The starting design is a 92-residue minibinder that rests its first and third helices against acyl carrier protein from Bacillus.

Target sequence: MTNVTGTKFTYEQVQDVIITVIKEEASVDEVALDATLQDLDVDSLLFAEIMIVLQDEFDQELEVEEHLNPKESKPTVNDMVKAVYTCLQV

Starting binder: PSVPEIKDAFVSLALEAARLLQFKQSEELIRVIERLLDQIRENIRLLQEIIEEMPGDPEIVRMARHLKRRAESSLAFLEVIFRRRVREYRNQ

A model of the two together, with the target as the first chain:
């Protein structure tokens, strides 16, 4: 079975899109997967704006807050990639 | 209002508008978002008035200019998304 339905993305594809969007929206040249969103100056407003862009890129609603634990840890870029990837698998 | 107070209001308004833009739109939601964007525009106007009514504290003017640029950037982004969402709603 191929993922030509337009709804299945590889982890690497998701990672590449997210890194690109973060670079553009946060105006940073480099995004390390182990960097926290706080390290990149991504506050709650910028995070919400990034999520809007990602929902448009993947053409679906992304309920990532169900897959992130912001109170217990500072989410990293990789944590965000995992959460978005999980949302895209349903 | 002071620049910090305007900042707090702007952040709250922008975050709520961004949050609502993530949902499937309705006539009610569209009207709520319109009001939020109008309030952001009013905050930008207030910041411009602070900037223009110097001589005051140069630090306050610098803070107001910085916040205004941030608010204008967020407003421009939110307006593009909002217009797209309204178009999508009306074409369904």
């Amino acid at each position: 079975m191929t993922n030509v339905t337009g709804t299945k993305f590889t982890y690497e594809q998701v990672q590449d899109v997210i890194i690109t969007v973060i670079k553009e929206e946060a105006s940073v040249d480099e995004v390390a997967l182990d960097a926290t969103l706080q390290d990149l100056d991504v506050d709650s407003l910028l995070f919400a704006e990034i999520m809007i862009v990602l929902q448009d890129e993947f053409d679906q609603e992304l309920e990532v807050e169900e897959h992130l634990n912001p109170k217990e840890s500072k989410p990293t870029v990789n944590d965000m990639v995992k959460a978005v990837y999980t949302c895209l698998q349903v | 209002p002071s620049v910090p107070e305007i900042k707090d209001a702007f952040v709250s308004l922008a975050l709520e508008a961004a949050r609502l833009l993530q949902f499937k739109q309705s006539e009610e939601l569209i009207r709520v978002i319109e009001r939020l964007l109008d309030q952001i525009r009013e905050n930008i106007r207030l910041l411009q008035e602070i900037i223009e009514e110097m001589p005051g504290d140069p630090e306050i003017v610098r803070m107001a200019r910085h916040l205004k640029r941030r608010a204008e950037s967020s407003l421009a982004f939110l307006e593009v998304i909002f217009r797209r969402r309204v178009r999508e709603y009306r074409n369904q």

On helix 1, binder Phe10, Ala14 and Leu15 gather around target Leu45. On helix 3, Phe77 and Ile81 cover target Ile52, while Arg70 pairs with target Asp43, and Arg84 and Arg85 with target Asp56. All structures and binding effects here are computed, not measured. Each step mutates the best binder so far, called the reference.

Does predicted binding survive Phe77 to Asp intact? No, it weakens greatly. The ring lies against target Glu49, Ile52 and Val53, whereas the aspartate variant cannot be placed reliably. It probably suffers both from losing nonpolar contact and from bringing a negative charge near target Glu49.

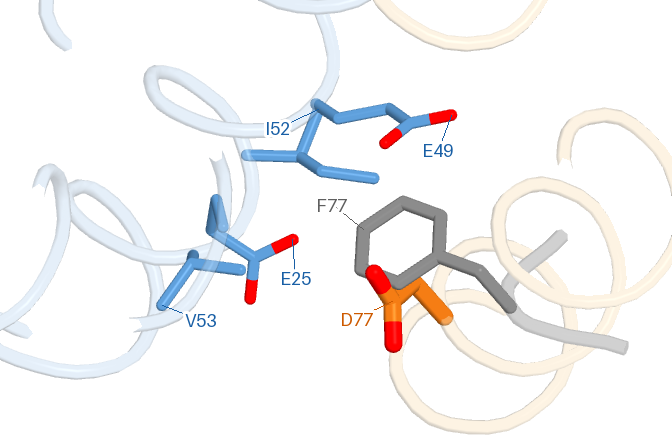
Phe77 to Asp, with the old side chain gray, the new one orange, and target Glu25, Glu49, Ile52 and Val53 blue. The close-ups each come from a single predicted structure, whose polar contacts are dashed; the description keeps to bonds found in a majority of the models.

Phe77 to Tyr: keep or toss, binding-wise? Toss; predicted binding worsens. Tyrosine adds only a hydroxyl to the ring, yet the model finds no dependable arrangement, so there are no new contacts to explain the loss.

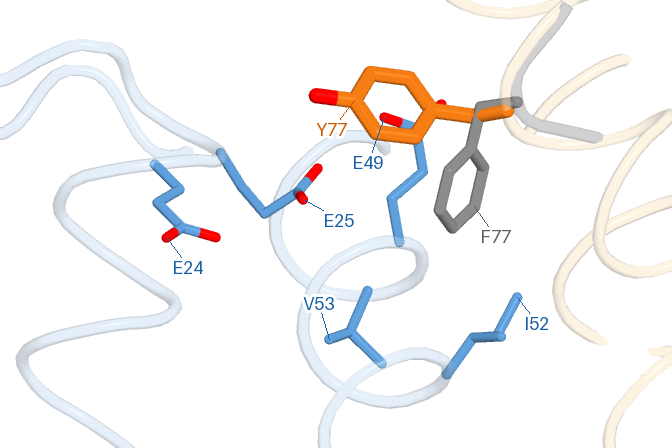
Phe77 to Tyr, laid onto the earlier pose near target Glu25, Glu49, Ile52 and Val53.

Is Leu15 to Ile with Arg85 to Val affinity-enhancing, affinity-reducing or neutral? Strongly affinity-reducing, by prediction. In the reference, Leu15 touches target Ser44 and Leu45, and Arg85 pairs with target Asp56. The variant's placement is uncertain. Valine cannot form that salt bridge, and both new side chains branch near the backbone, which helices tend to disfavor, but neither mutation can be blamed alone.

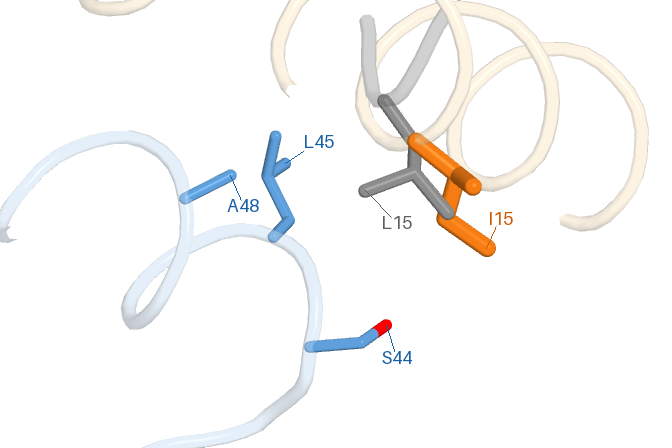
Leu15 to Ile, laid onto the earlier pose beside target Ser44, Leu45 and Ala48.

Would the Phe77 to Lys variant bind better or worse than the reference? Better, the model predicts, and it becomes the reference. Lysine keeps the contact with target Val53, gives up Ile52 and forms salt bridges with target Glu25 and Glu49. A positive tip on a long carbon chain seems to suit this acidic edge. The binder also shifts: Lys7 and Val11 meet target Leu45 as Ala14 leaves it, and Arg70 parts from target Asp43.

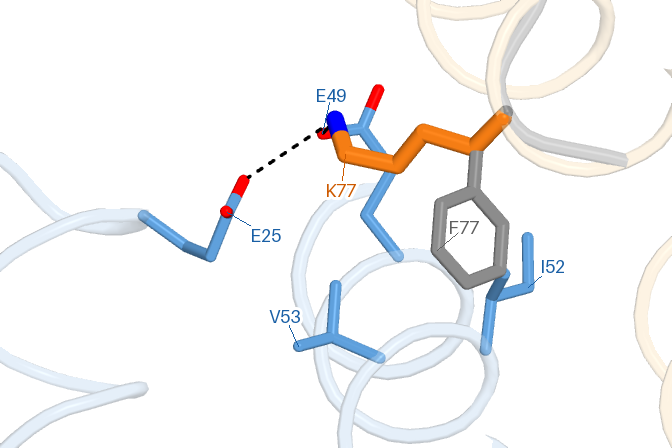
Phe77 to Lys, with the old binder laid onto the new pose, near target Glu25, Glu49, Ile52 and Val53.

Imagine a binder that differs from the reference only by Val11 to Thr. How would its affinity compare? It is predicted to be lower. Valine sits against target Ser44 and Leu45, while threonine retains only Ser44. Binder Leu67 also loses target Leu45, and Ser73 and Lys77 lose their polar bonds to target Glu49. A hydroxyl is probably a poor substitute for a methyl beside a leucine.

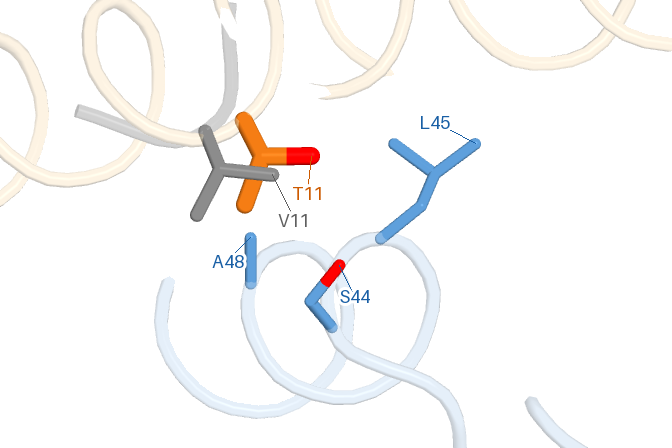
Val11 to Thr beside target Ser44, Leu45 and Ala48.

Does binding come through Val11 to Tyr intact? No, it is predicted to weaken. Tyrosine still touches target Leu45 and hydrogen-bonds to Asp43, but the binder moves. Although Arg70 and Arg85 gain salt bridges, Lys7 leaves target Leu45 and Gln22 leaves target Gln60 and Glu61. The ring may be too bulky for the fit that valine allows.

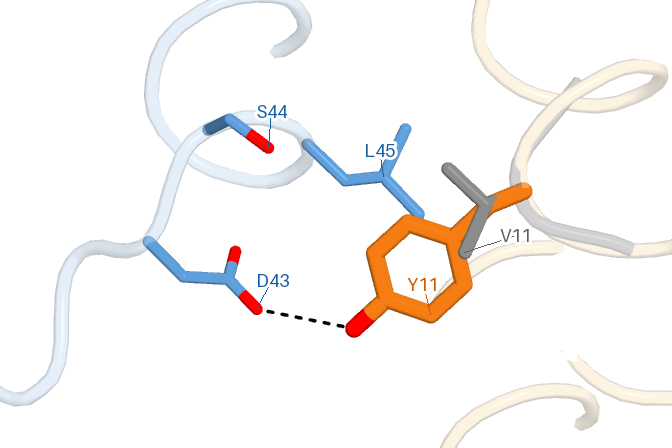
Val11 to Tyr, with the old binder laid onto the new pose, near target Asp43, Ser44 and Leu45.

Ser73 to His: keep or toss? Either; predicted binding is about the same, and the reference retains serine. A hydrogen bond to target Glu49 gives way to one with target Glu25. Meanwhile, Lys77 loses its salt bridge to target Glu49 and Arg85 gains one to target Asp56, so the exchanges plausibly cancel.

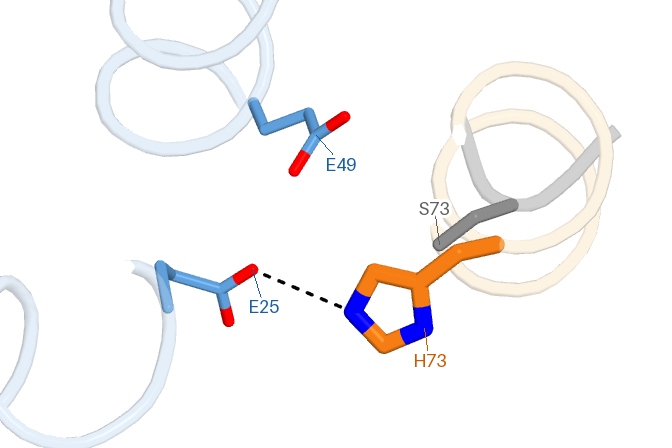
Ser73 to His with target Glu25 and Glu49.

How should Leu67 to Asp be classified: affinity-enhancing, affinity-reducing or neutral? Sharply affinity-reducing in the model. Leucine leans on target Leu45, while aspartate finds no lasting partner. The binder shifts, gaining salt bridges elsewhere but losing contacts that include the bond from Ser73 to target Glu49. A charge likely fits badly against this nonpolar spot.

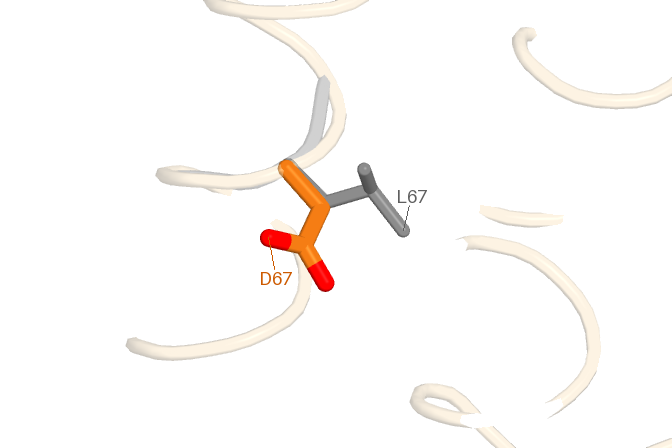
Leu67 to Asp, with the old binder laid onto the new pose and no target residue near enough to draw.

Would the Phe10 to Leu variant bind the target better or worse than the reference? Better, by prediction, so the mutation is carried forward. Phenylalanine presses against target Leu45, which the new leucine only grazes. Lys7 also loses that contact, while Gln22 gains a hydrogen bond to the backbone of target Gln60. The smaller side chain may let helix 1 settle more comfortably, though the local contacts do not explain the gain.

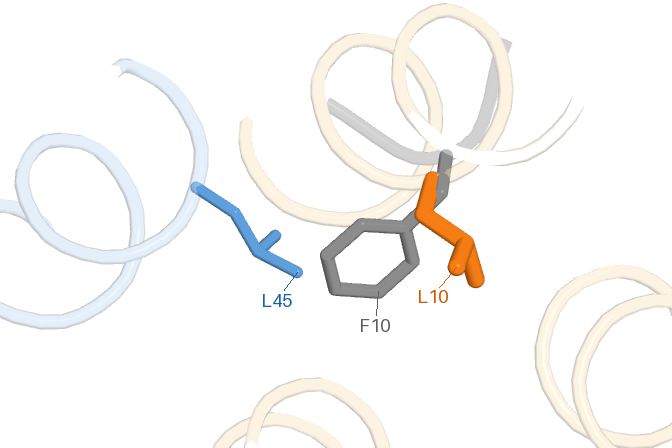
Phe10 to Leu next to target Leu45.

Suppose the only mutation is Lys7 to Gln. How would affinity compare? It is computed to be roughly unchanged, and lysine stays. A salt bridge with target Asp43 is traded for a hydrogen bond to target Ser44, and Leu10 closes on target Leu45. Either polar contact appears to serve.

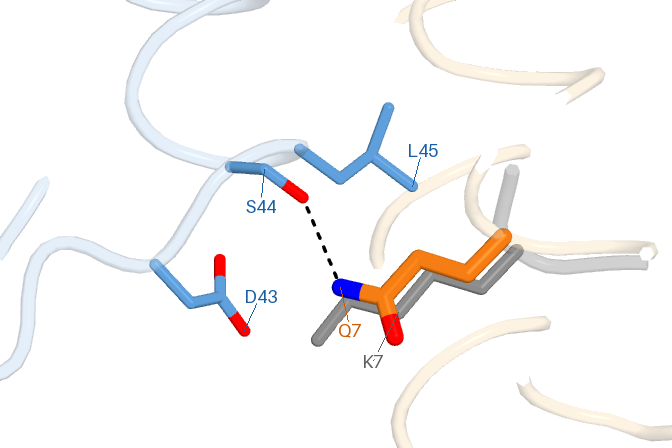
Lys7 to Gln near target Asp43, Ser44 and Leu45.

Does modelled binding survive Leu78 to Val intact? No, it weakens a great deal. Both side chains touch target Ile52, but with valine, binder Leu67 loses target Leu45. Shorter reach or a lower preference for helices may matter, though the contacts hardly account for so large a drop.

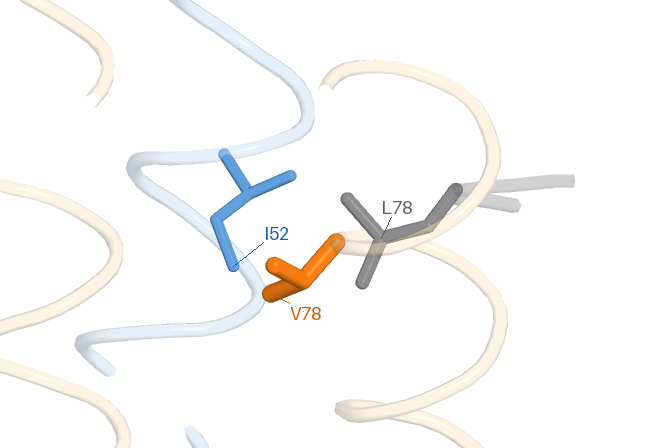
Leu78 to Val beside target Ile52.

Arg19 to Tyr: keep or toss, as far as binding goes? Toss; predicted binding is far worse. Both residues lie against target Glu61, so the contacts leave this unexplained. One possibility is that this acidic loop favors a flexible, positive neighbor even without a salt bridge.

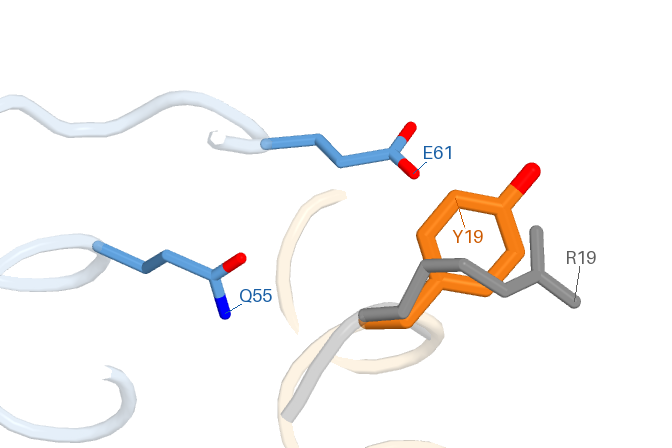
Arg19 to Tyr with target Gln55 and Glu61.

Does Phe23 to Arg count as affinity-enhancing, affinity-reducing or neutral? Affinity-enhancing in the prediction, and it joins the reference. From its place in a binder loop, phenylalanine merely brushes target Glu61, whereas arginine lies along it and forms a salt bridge. That pairing apparently outweighs the lost hydrogen bond from Gln22 to the backbone of target Gln60.

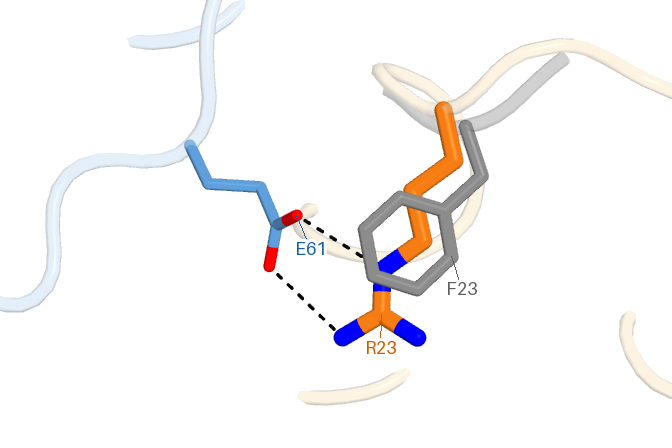
Phe23 to Arg beside target Glu61.

Would a variant with both Arg23 to Tyr and Lys77 to Tyr bind better or worse than the reference? Far worse, the model predicts. No trustworthy bound arrangement emerges. Tyrosines cannot replace the salt bridges from Arg23 to target Glu61 and from Lys77 to target Glu25 and Glu49. That is the likely cause, although each mutation's share is unknown.

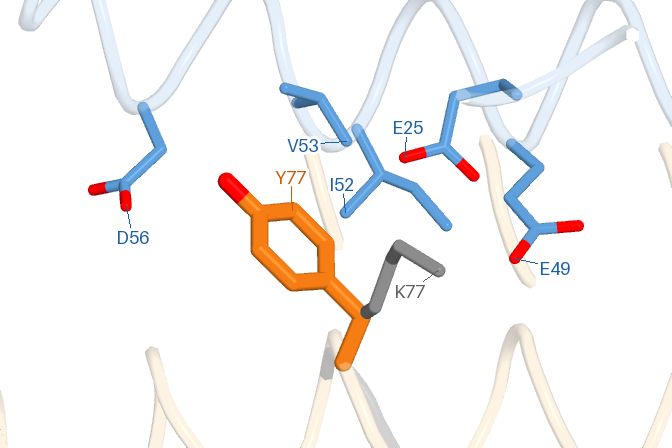
Lys77 to Tyr, laid onto the earlier pose near target Glu25, Glu49, Ile52, Val53 and Asp56.

Picture the reference with both Ala14 to Ile and Arg85 to Lys. How would its affinity compare? Predicted affinity is higher, and both mutations are kept. Alanine scarcely reaches target Ala48 and Ile52, while isoleucine nestles against them. Lysine preserves arginine's salt bridge with target Asp59. Fuller nonpolar packing is a plausible reason, but neither mutation is tested alone.

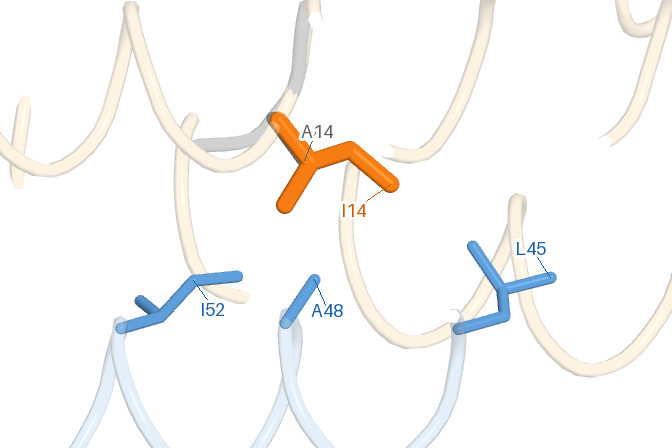
Ala14 to Ile near target Leu45, Ala48 and Ile52.

Does binding survive Lys7 to Ser with Arg19 to Lys? Yes, it is predicted to stay about the same, and the reference stands. Serine gives up the salt bridge to target Asp43 and finds no stable contact. Lys19 still touches target Glu61 and adds salt bridges with target Glu63 and Glu65, so a gain may offset a loss.

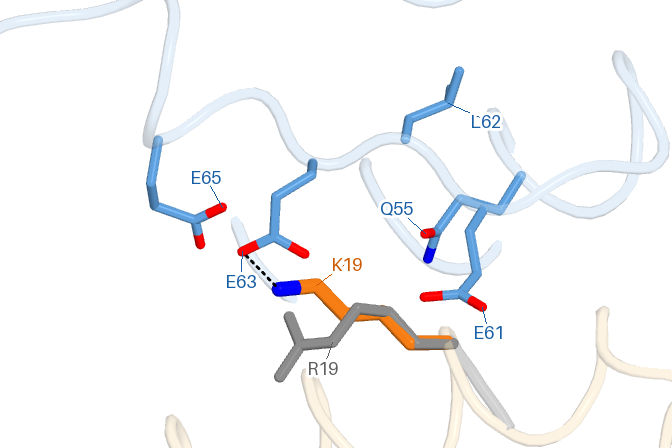
Arg19 to Lys near target Glu61, Glu63 and Glu65.

The best design of the series carries Phe10 to Leu, Ala14 to Ile, Phe23 to Arg, Phe77 to Lys and Arg85 to Lys. It is predicted to bind far better than the start, with a confidently modelled interface.

Its sequence: PSVPEIKDALVSLILEAARLLQRKQSEELIRVIERLLDQIRENIRLLQEIIEEMPGDPEIVRMARHLKRRAESSLAKLEVIFRRKVREYRNQ

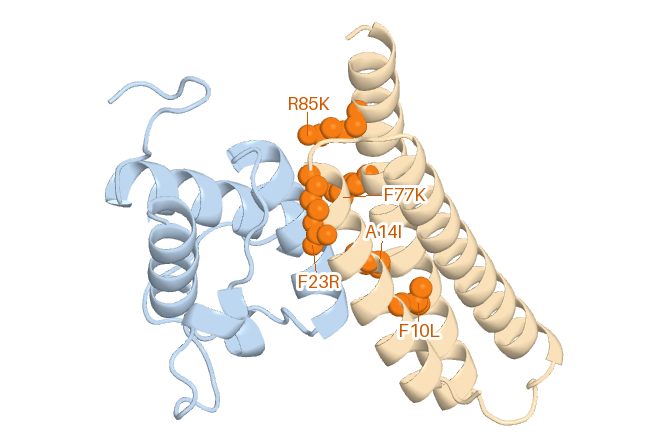
The whole final complex, with the target pale blue, the binder pale orange and side chains that differ from the start as orange spheres.

What does this target want from a binder? The predictions favor a nonpolar center bordered by positive charge. Binder Val11 and Leu67 cover target Leu45, while Ile14, Leu15, Ala18 and Leu78 cover the patch formed by target Ala48, Met51 and Ile52. Around them, Lys77 pairs with target Glu25 and Glu49, Arg70 with target Glu49, Arg23 with target Glu61, Arg84 with target Asp56 and Lys85 with target Asp59. Binder positions 7 and 73 tolerate the other polar residues tried, and position 10 does better with leucine than phenylalanine.

The same predictions argue against aspartate at binder positions 67 and 77, against threonine or tyrosine at 11, and against shortening Leu78 to valine. At positions 19, 23 and 77, which face the target's glutamates, they favor long, positively charged side chains over aromatic rings.